The starting design is a 76-residue helical minibinder set against a pentapeptide repeat-containing protein from Corynebacterium variabile. Nothing here was tested at the bench: all structures and effects on binding are computed.

Target sequence: MTIRTHHAGAPFVGLDLSGADFTTVDLRPFADTSDLPSGDRLIRADFTSTRLHKARFIGVRAPRAIFDQADLTDADCTGADFTQTYAPAAKFTRADLTDADFTGADLTGADFTDATVTGADFTDAYLAGATGLDRT

Starting design: MPRFDNKFDALGYIMEKFELSDPDLIANALKFLNAAFLIVLEGKEGKRDPMEEAGEKLPPEVRKELEEIYENLKRQ

Backbone model:
């Protein structure tokens, strides 16, 4: 989809950000500073359907970010914090996920074919239908 | 100048205003805003180096608008 709908805090949806360098960027969710209601207006980084080929997410802090159907083919995600991300059907084909933290992430149907997962943490991740992780 | 409660809304404004589609420019604009909001939220004026570095990689008109956003944030 090429038409972008402006959502609160979500300027990346559907874009082609291939090659973008997000190294060490803080993508943690924000509470709305209006003081009301606590937690109900959590602003999350949203990469739904974003093309991120060869993007750099080295050391990125992206807990609870949304990667629904995002395409991180060949991306460098070394040391990334992807804890509790929502990433169903995300493509990590050939991505470098060395030391990445997917604790608690929803990776349903995600594709890890040929990814480097040395040191990556999938504790409590939802991996139903995920491919590319059934070998060590 | 619109006032922004978070860096993602500010980024969306910059991307739309300048019709940014180059991934490198979008990433550098985000890095600028990331540093700007971090300084304001944590009150750490000495942490401007990432903001300056990102700004050096942006067209002058984009950088000028981002700096205006930063100054407007500080007036809160």
């Amino acid at each position: 989809m090429t038409i972008r709908t402006h959502h609160a805090g979500a300027p990346f949806v559907g874009l082609d950000l291939s090659g973008a360098d997000f190294t060490t960027v803080d993508l943690r969710p924000f509470a709305d500073t209006s003081d009301l209601p606590s937690g109900d207006r959590l602003i999350r980084a949203d990469f739904t359907s974003t093309r991120l080929h060869k993007a750099r997410f080295i050391g990125v802090r992206a807990p609870r970010a949304i990667f629904d159907q995002a395409d991180l083919t060949d991306a460098d995600c070394t040391g990334a914090d992807f804890t509790q991300t929502y990433a169903p059907a995300a493509k990590f084909t050939r991505a470098d996920l060395t030391d990445a933290d997917f604790t608690g992430a929803d990776l349903t149907g995600a594709d890890f074919t040929d990814a480097t997962v040395t040191g990556a943490d999938f504790t409590d991740a939802y991996l139903a239908g995920a491919t590319g992780l059934d070998r060590t | 100048m619109p006032r922004f409660d978070n860096k993602f809304d500010a980024l969306g404004y910059i991307m739309e205003k300048f019709e940014l589609s180059d991934p490198d420019l979008i990433a550098n604009a985000l890095k600028f805003l990331n540093a700007a909001f971090l300084i304001v939220l944590e009150g750490k004026e000495g942490k401007r180096d990432p903001m300056e570095e990102a700004g050096e990689k942006l067209p002058p008109e984009v950088r000028k608008e981002l700096e205006e956003i930063y100054e407007n944030l500080k007036r809160q």

The binder lays two helices across a surface made mostly of loops. From helix 1, K7, F8 and L11 meet the target around P11, F12 and F30. From helix 2, P23, I26, L30 and K31 cover the target around L17, D21 and V25. Each round alters the current lead, initially this design.

## Round 1: F8W

Q: The binder's F8 nestles among target G9, P11, F12, L27, F30 and A45. What would you expect F8W to do to binding?

A: Probably weaken it. Tryptophan reaches target A10 but loses G9 and P11, and binder L30 leaves target F12. The larger ring seems to fit less well.

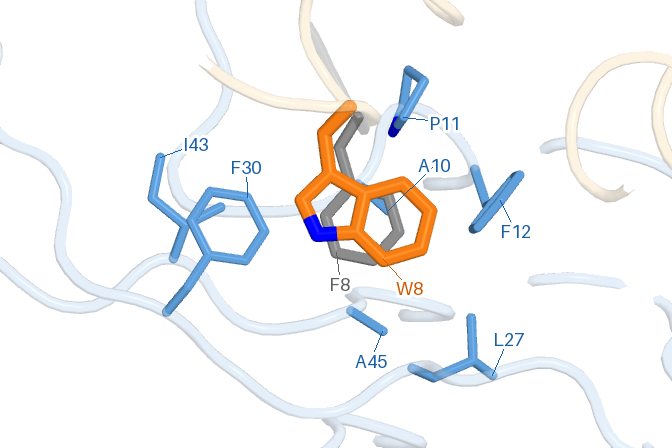
F8W, with the old side chain gray, the new one orange and target residues, including P11, F12 and F30, blue. These views use one predicted model apiece and draw its polar contacts as dashes; the text goes by what most predictions agree on, which may be fewer bonds.

## Round 2: M15F

Q: M15, on binder helix 1, grazes target P11 and L15. What does M15F do to the strength of the complex?

A: It is predicted to weaken it. Phenylalanine packs more fully against both residues, so the contacts alone do not explain the loss.

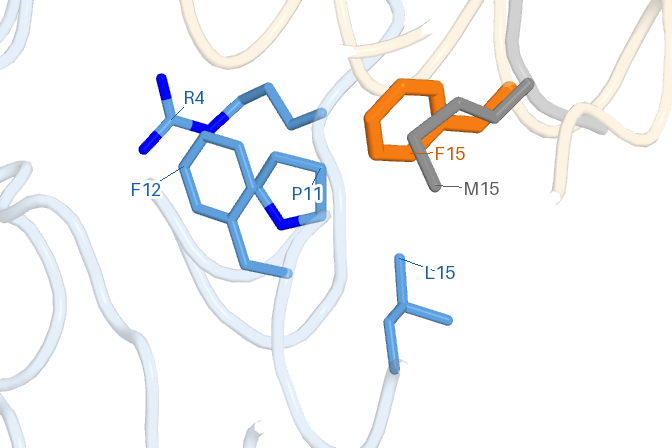
M15F beside target P11, F12 and L15.

## Round 3: L11I and E16M

Q: On binder helix 1, L11 rests on target P11 and F12, while E16 has no lasting contact. Would L11I with E16M make the binder better?

A: Probably not; it looks unchanged, and the lead stays. I11 keeps only target F12, and M16 finds no partner. Nearby gains and losses may cancel.

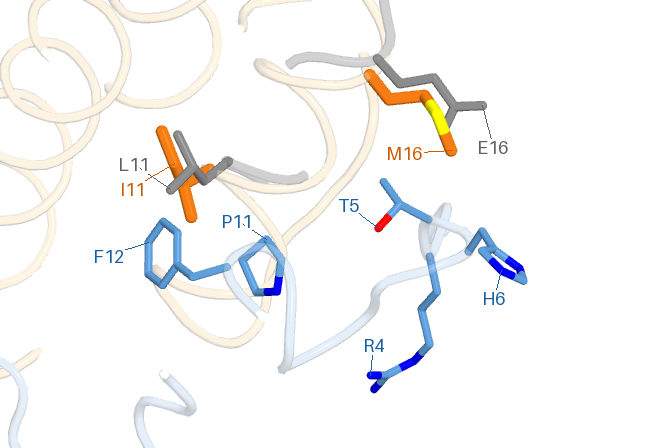
L11I and E16M near target H6, P11 and F12.

## Round 4: N34D

Q: N34, on binder helix 2, brushes target V25 and D26. Would N34D hurt how the binder sticks?

A: No, it is predicted to help, and it joins the lead. Aspartate settles against both residues, and the closer fit apparently outweighs the like charge of target D26.

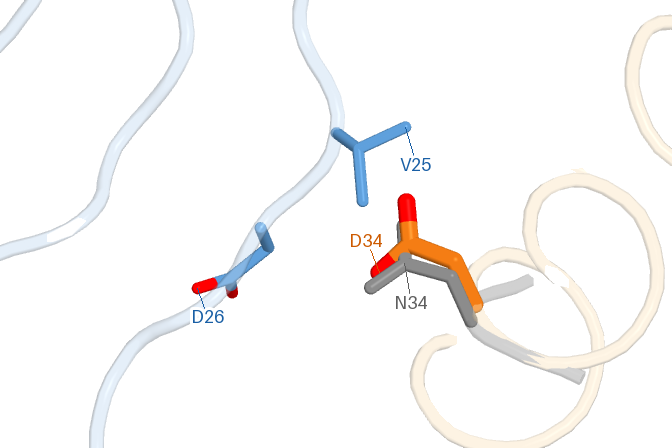
N34D beside target V25 and D26.

## Round 5: M15I

Q: In the current lead, the binder's M15 leans on target P11. What would you expect from M15I?

A: Expect stronger binding, probably, so I15 is kept. It only skims target P11 and L15, and binder K31 loses target V25. Contacts offer no clear reason, though a compact side chain may suit this spot better than methionine or phenylalanine.

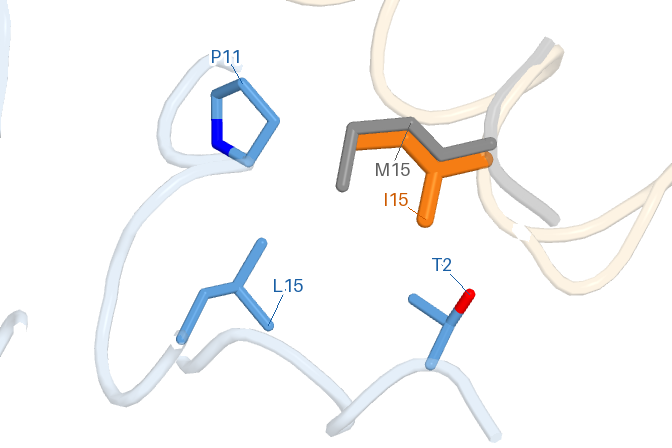
M15I near target P11 and L15.

## Round 6: D34K

Q: The binder's D34 now lies on target V25 and hydrogen-bonds to the backbone of target D26. Is the D34K variant stronger or weaker than the current lead?

A: Far weaker by prediction, with no reliable placement on the target. A charge opposite to target D26 looks attractive, but lysine probably cannot reproduce aspartate's short-range backbone bond.

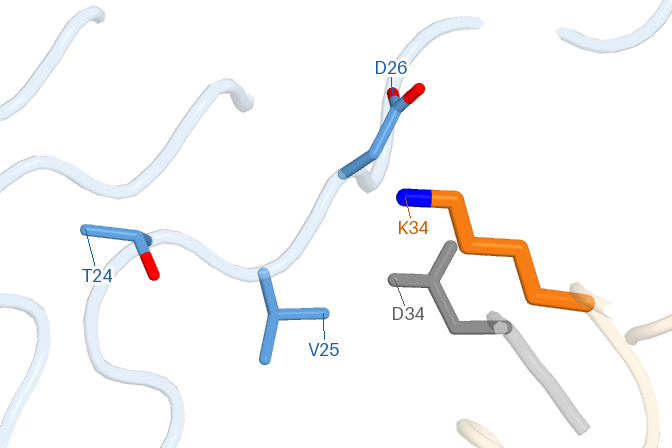
D34K near target T24, V25 and D26.

## Round 7: N6L

Q: N6, in the loop before binder helix 1, touches target F30. What might N6L do to binding?

A: Probably weaken it greatly. Leucine keeps target F30 and adds I43, so lost packing is not the explanation. Asparagine's polar group may help shape the start of the helix.

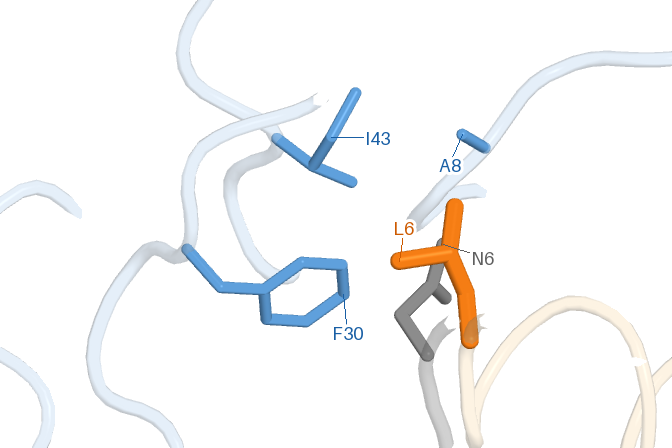
N6L beside target F30 and I43.

## Round 8: E42Q

Q: E42, on binder helix 2, only just reaches target R28. What does E42Q do to the complex?

A: Nothing notable is predicted, and the lead stays. Glutamine makes no persistent contact, which suggests that this glancing charge pair contributes little.

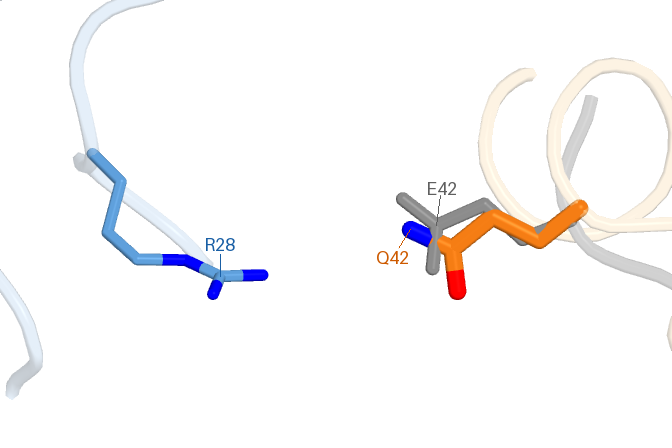
E42Q near target R28.

## Round 9: K7P

Q: The binder's K7 hydrogen-bonds to the backbone of target D26. Would K7P improve the binder?

A: Probably not; it looks worse. Proline rests on target F30 but cannot donate that bond, a loss that a few new contacts elsewhere apparently fail to repay.

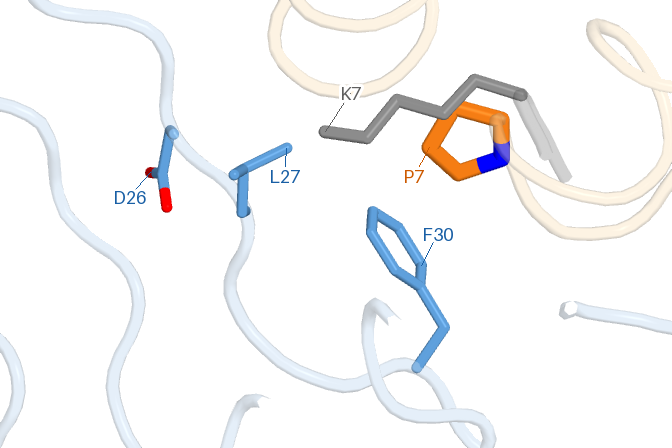
K7P near target D26, L27 and F30.

## Round 10: F8M

Q: The binder's F8 still sits among target G9, P11, F12, L27, F30 and A45. Would F8M hurt its hold?

A: Yes, it is predicted to hurt badly. Methionine loses target L27 and A45. A flexible chain probably fills this hydrophobic site less well than a flat ring.

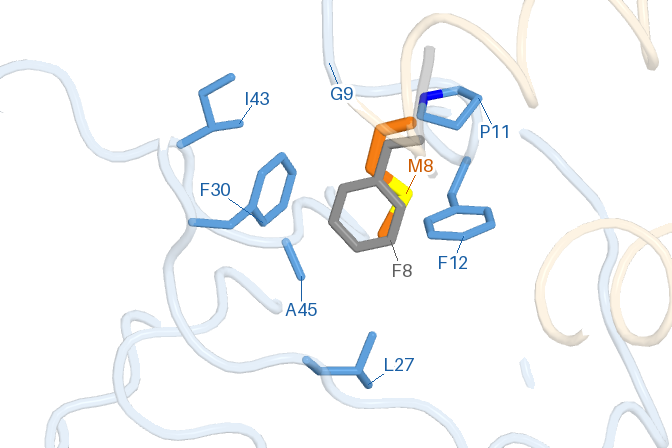
F8M among target P11, F12, L27, F30 and A45.

## Round 11: E16Y and L30R

Q: The binder's E16 grazes target T2, and its L30 sits against target F12, F22 and V25. What would you expect from E16Y with L30R?

A: Expect much weaker binding, likely, with no dependable pose. Putting a charge on that hydrophobic patch is a plausible cause, but the substitutions were not tried separately.

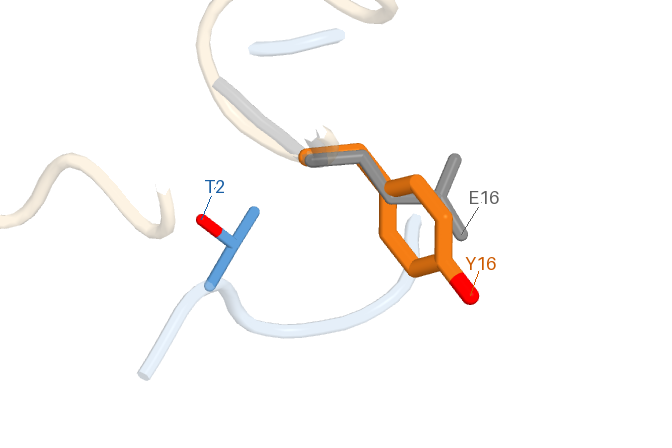
E16Y near target T2, with the variant laid onto the earlier design's pose.

## Round 12: I26M and K31R

Q: On binder helix 2, I26 touches target L17, and K31 forms a salt bridge and a backbone hydrogen bond with target D21. Is the variant with I26M and K31R stronger or weaker than the current lead?

A: Much weaker, as modelled. Those contacts survive and R31 adds target V25, so they neither explain the drop nor single out either substitution.

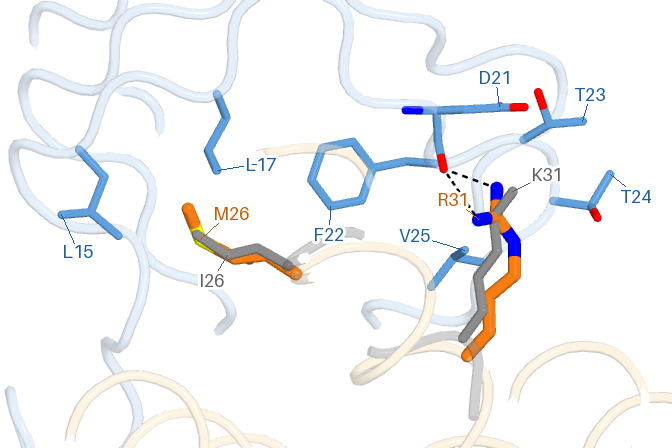
K31R and I26M near target L17, D21 and V25.

## Round 13: D5S and P50I

Q: D5, in the binder's opening loop, brushes target T33 and S34, while P50 on helix 3 has no stable contact. What should D5S with P50I do to binding?

A: Probably strengthen it, and both are carried forward. S5 hydrogen-bonds to target D32 and packs against S34, while I50 just reaches target T24. Replacing an acid near target D32 may ease repulsion, though either substitution could be responsible.

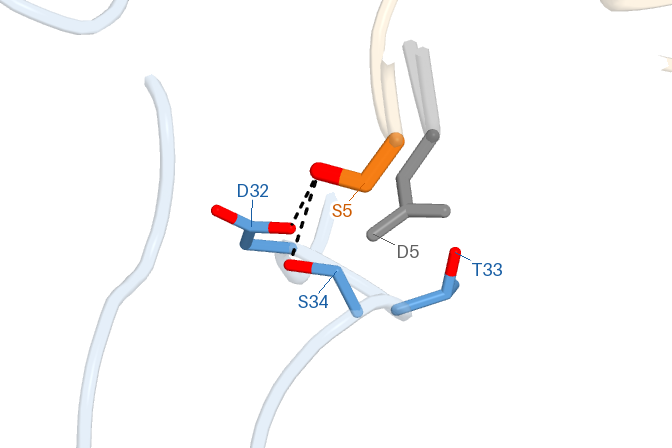
D5S beside target D32, T33 and S34.

## Round 14: F8R and E16D

Q: The binder's F8 site now includes target I43, and binder E16 skims target H6. What do F8R and E16D together do to the complex?

A: They are predicted to weaken it severely, leaving no trustworthy pose. Arginine in a hydrophobic site is the natural suspect, given the earlier losses at position 8, but E16D may contribute.

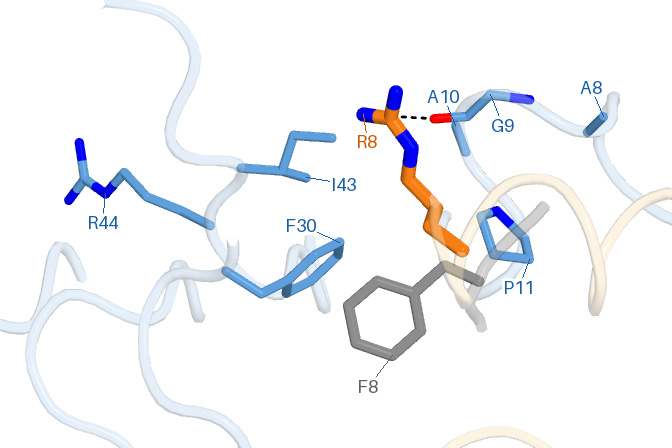
F8R near target G9, P11, F30 and I43.

## Round 15: L33V

Q: L33, on binder helix 2, makes no regular contact with the target. Would L33V make the binder better?

A: Probably, yes, and it enters the lead. Valine also stays clear of the target, but binder S5 gains a backbone-to-backbone hydrogen bond with target T33, and binder N6 bonds to target D32 and touches I43. Altered packing within the binder may seat that loop better.

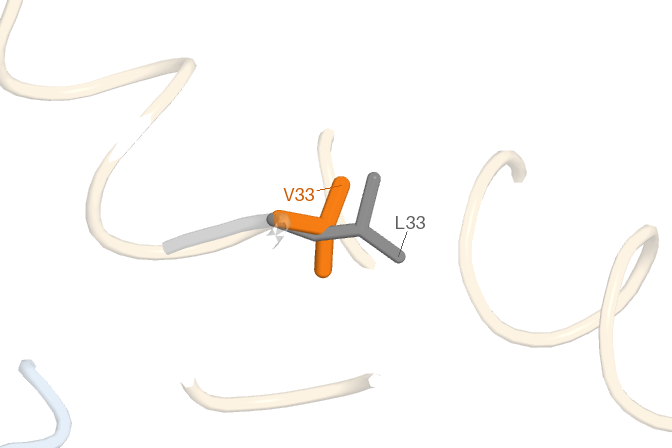
L33V, with no target residue close enough to be drawn.

## Round 16: L30F

Q: The binder's L30 covers target F12, F22 and V25. Would L30F hurt its grip?

A: Yes, it is predicted to hurt. The ring adds target L27, but binder S5 and N6 lose hydrogen bonds to target D32, and S5 loses one to T33. The extra bulk may shift the binder.

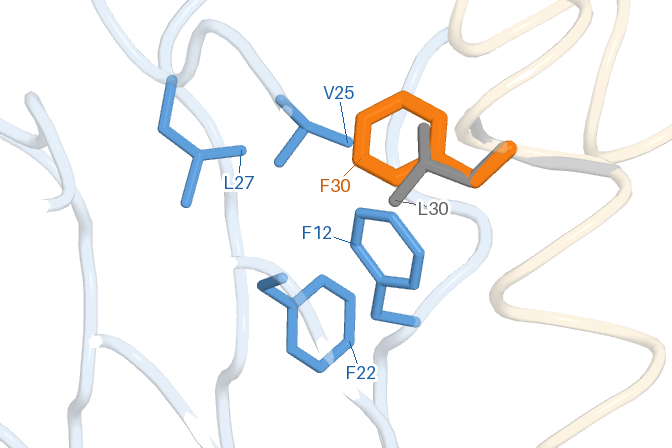
L30F among target F12, F22, V25 and L27.

## Round 17: I50D

Q: The binder's I50 now rests against target T24. What would you expect from I50D?

A: Expect weaker binding, likely. Aspartate loses that contact, and binder S5 loses its backbone bonds with target T33. Nonpolar packing here may help steady the whole pose.

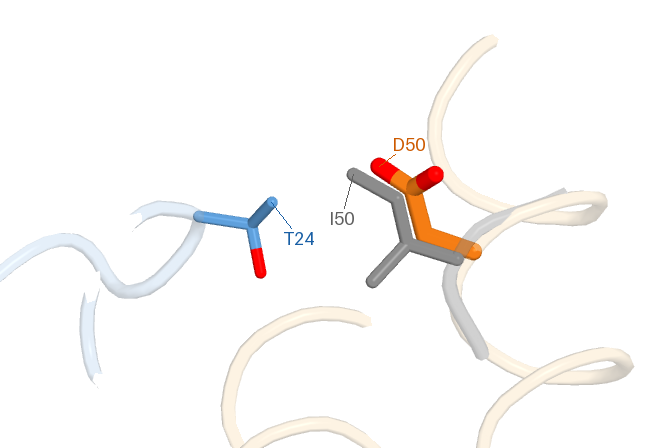
I50D near target T24.

## Round 18: L41M

Q: L41, on binder helix 2, packs against target T33. Is the L41M variant stronger or weaker than the current lead?

A: Weaker, by prediction. Methionine no longer holds target T33, and binder S5 loses its backbone bonds there too. Leucine may brace this contact.

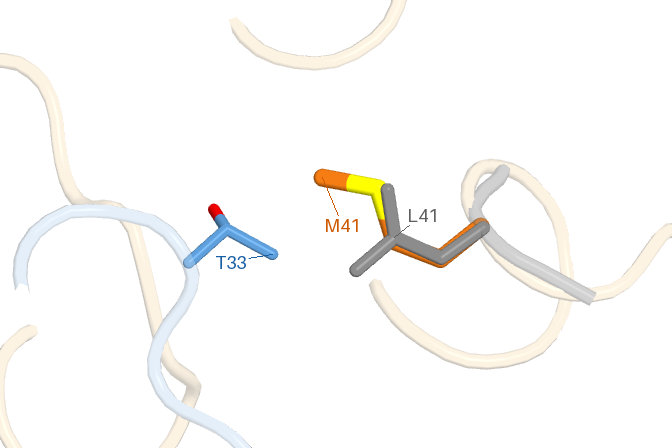
L41M near target T33.

## The final design

The best design is the lead from round 15, carrying D5S, M15I, L33V, N34D and P50I. It is predicted to bind far better than the start, with a confidently modelled interface.

Final sequence: MPRFSNKFDALGYIIEKFELSDPDLIANALKFVDAAFLIVLEGKEGKRDIMEEAGEKLPPEVRKELEEIYENLKRQ

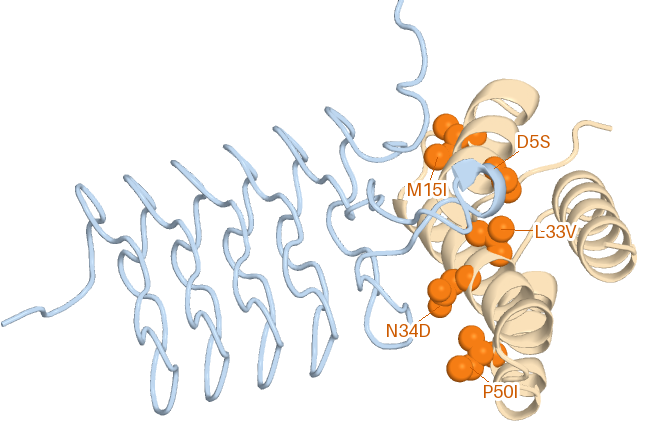
The whole final complex, with the target pale blue, the binder pale orange and side chains that differ from the start as orange spheres.

## What this target wants

The predictions favor a hydrophobic center with closely matched side chains: phenylalanine at binder position 8, against target P11, F12 and F30, and leucine at 30, against target F12, F22 and V25. Binder L11 and I26 extend this surface, with L41 and I50 at its edges. Isoleucine is preferred at 15, and valine at 33 appears to help indirectly.

Around that center, they favor precise polar contacts. The binder's S5 and N6 bond to target D32, and S5 also to T33. Its K7 and D34 bond to the backbone of target D26, and its K31 pairs with target D21.

The predictions argue against larger rings at binder positions 8 and 30, phenylalanine at 15, methionine at 8 or 41, leucine at 6, proline at 7, lysine at 34 and aspartate at 50. Arginine in the hydrophobic center and the I26M and K31R pair also look unfavorable, though that evidence comes only from double substitutions.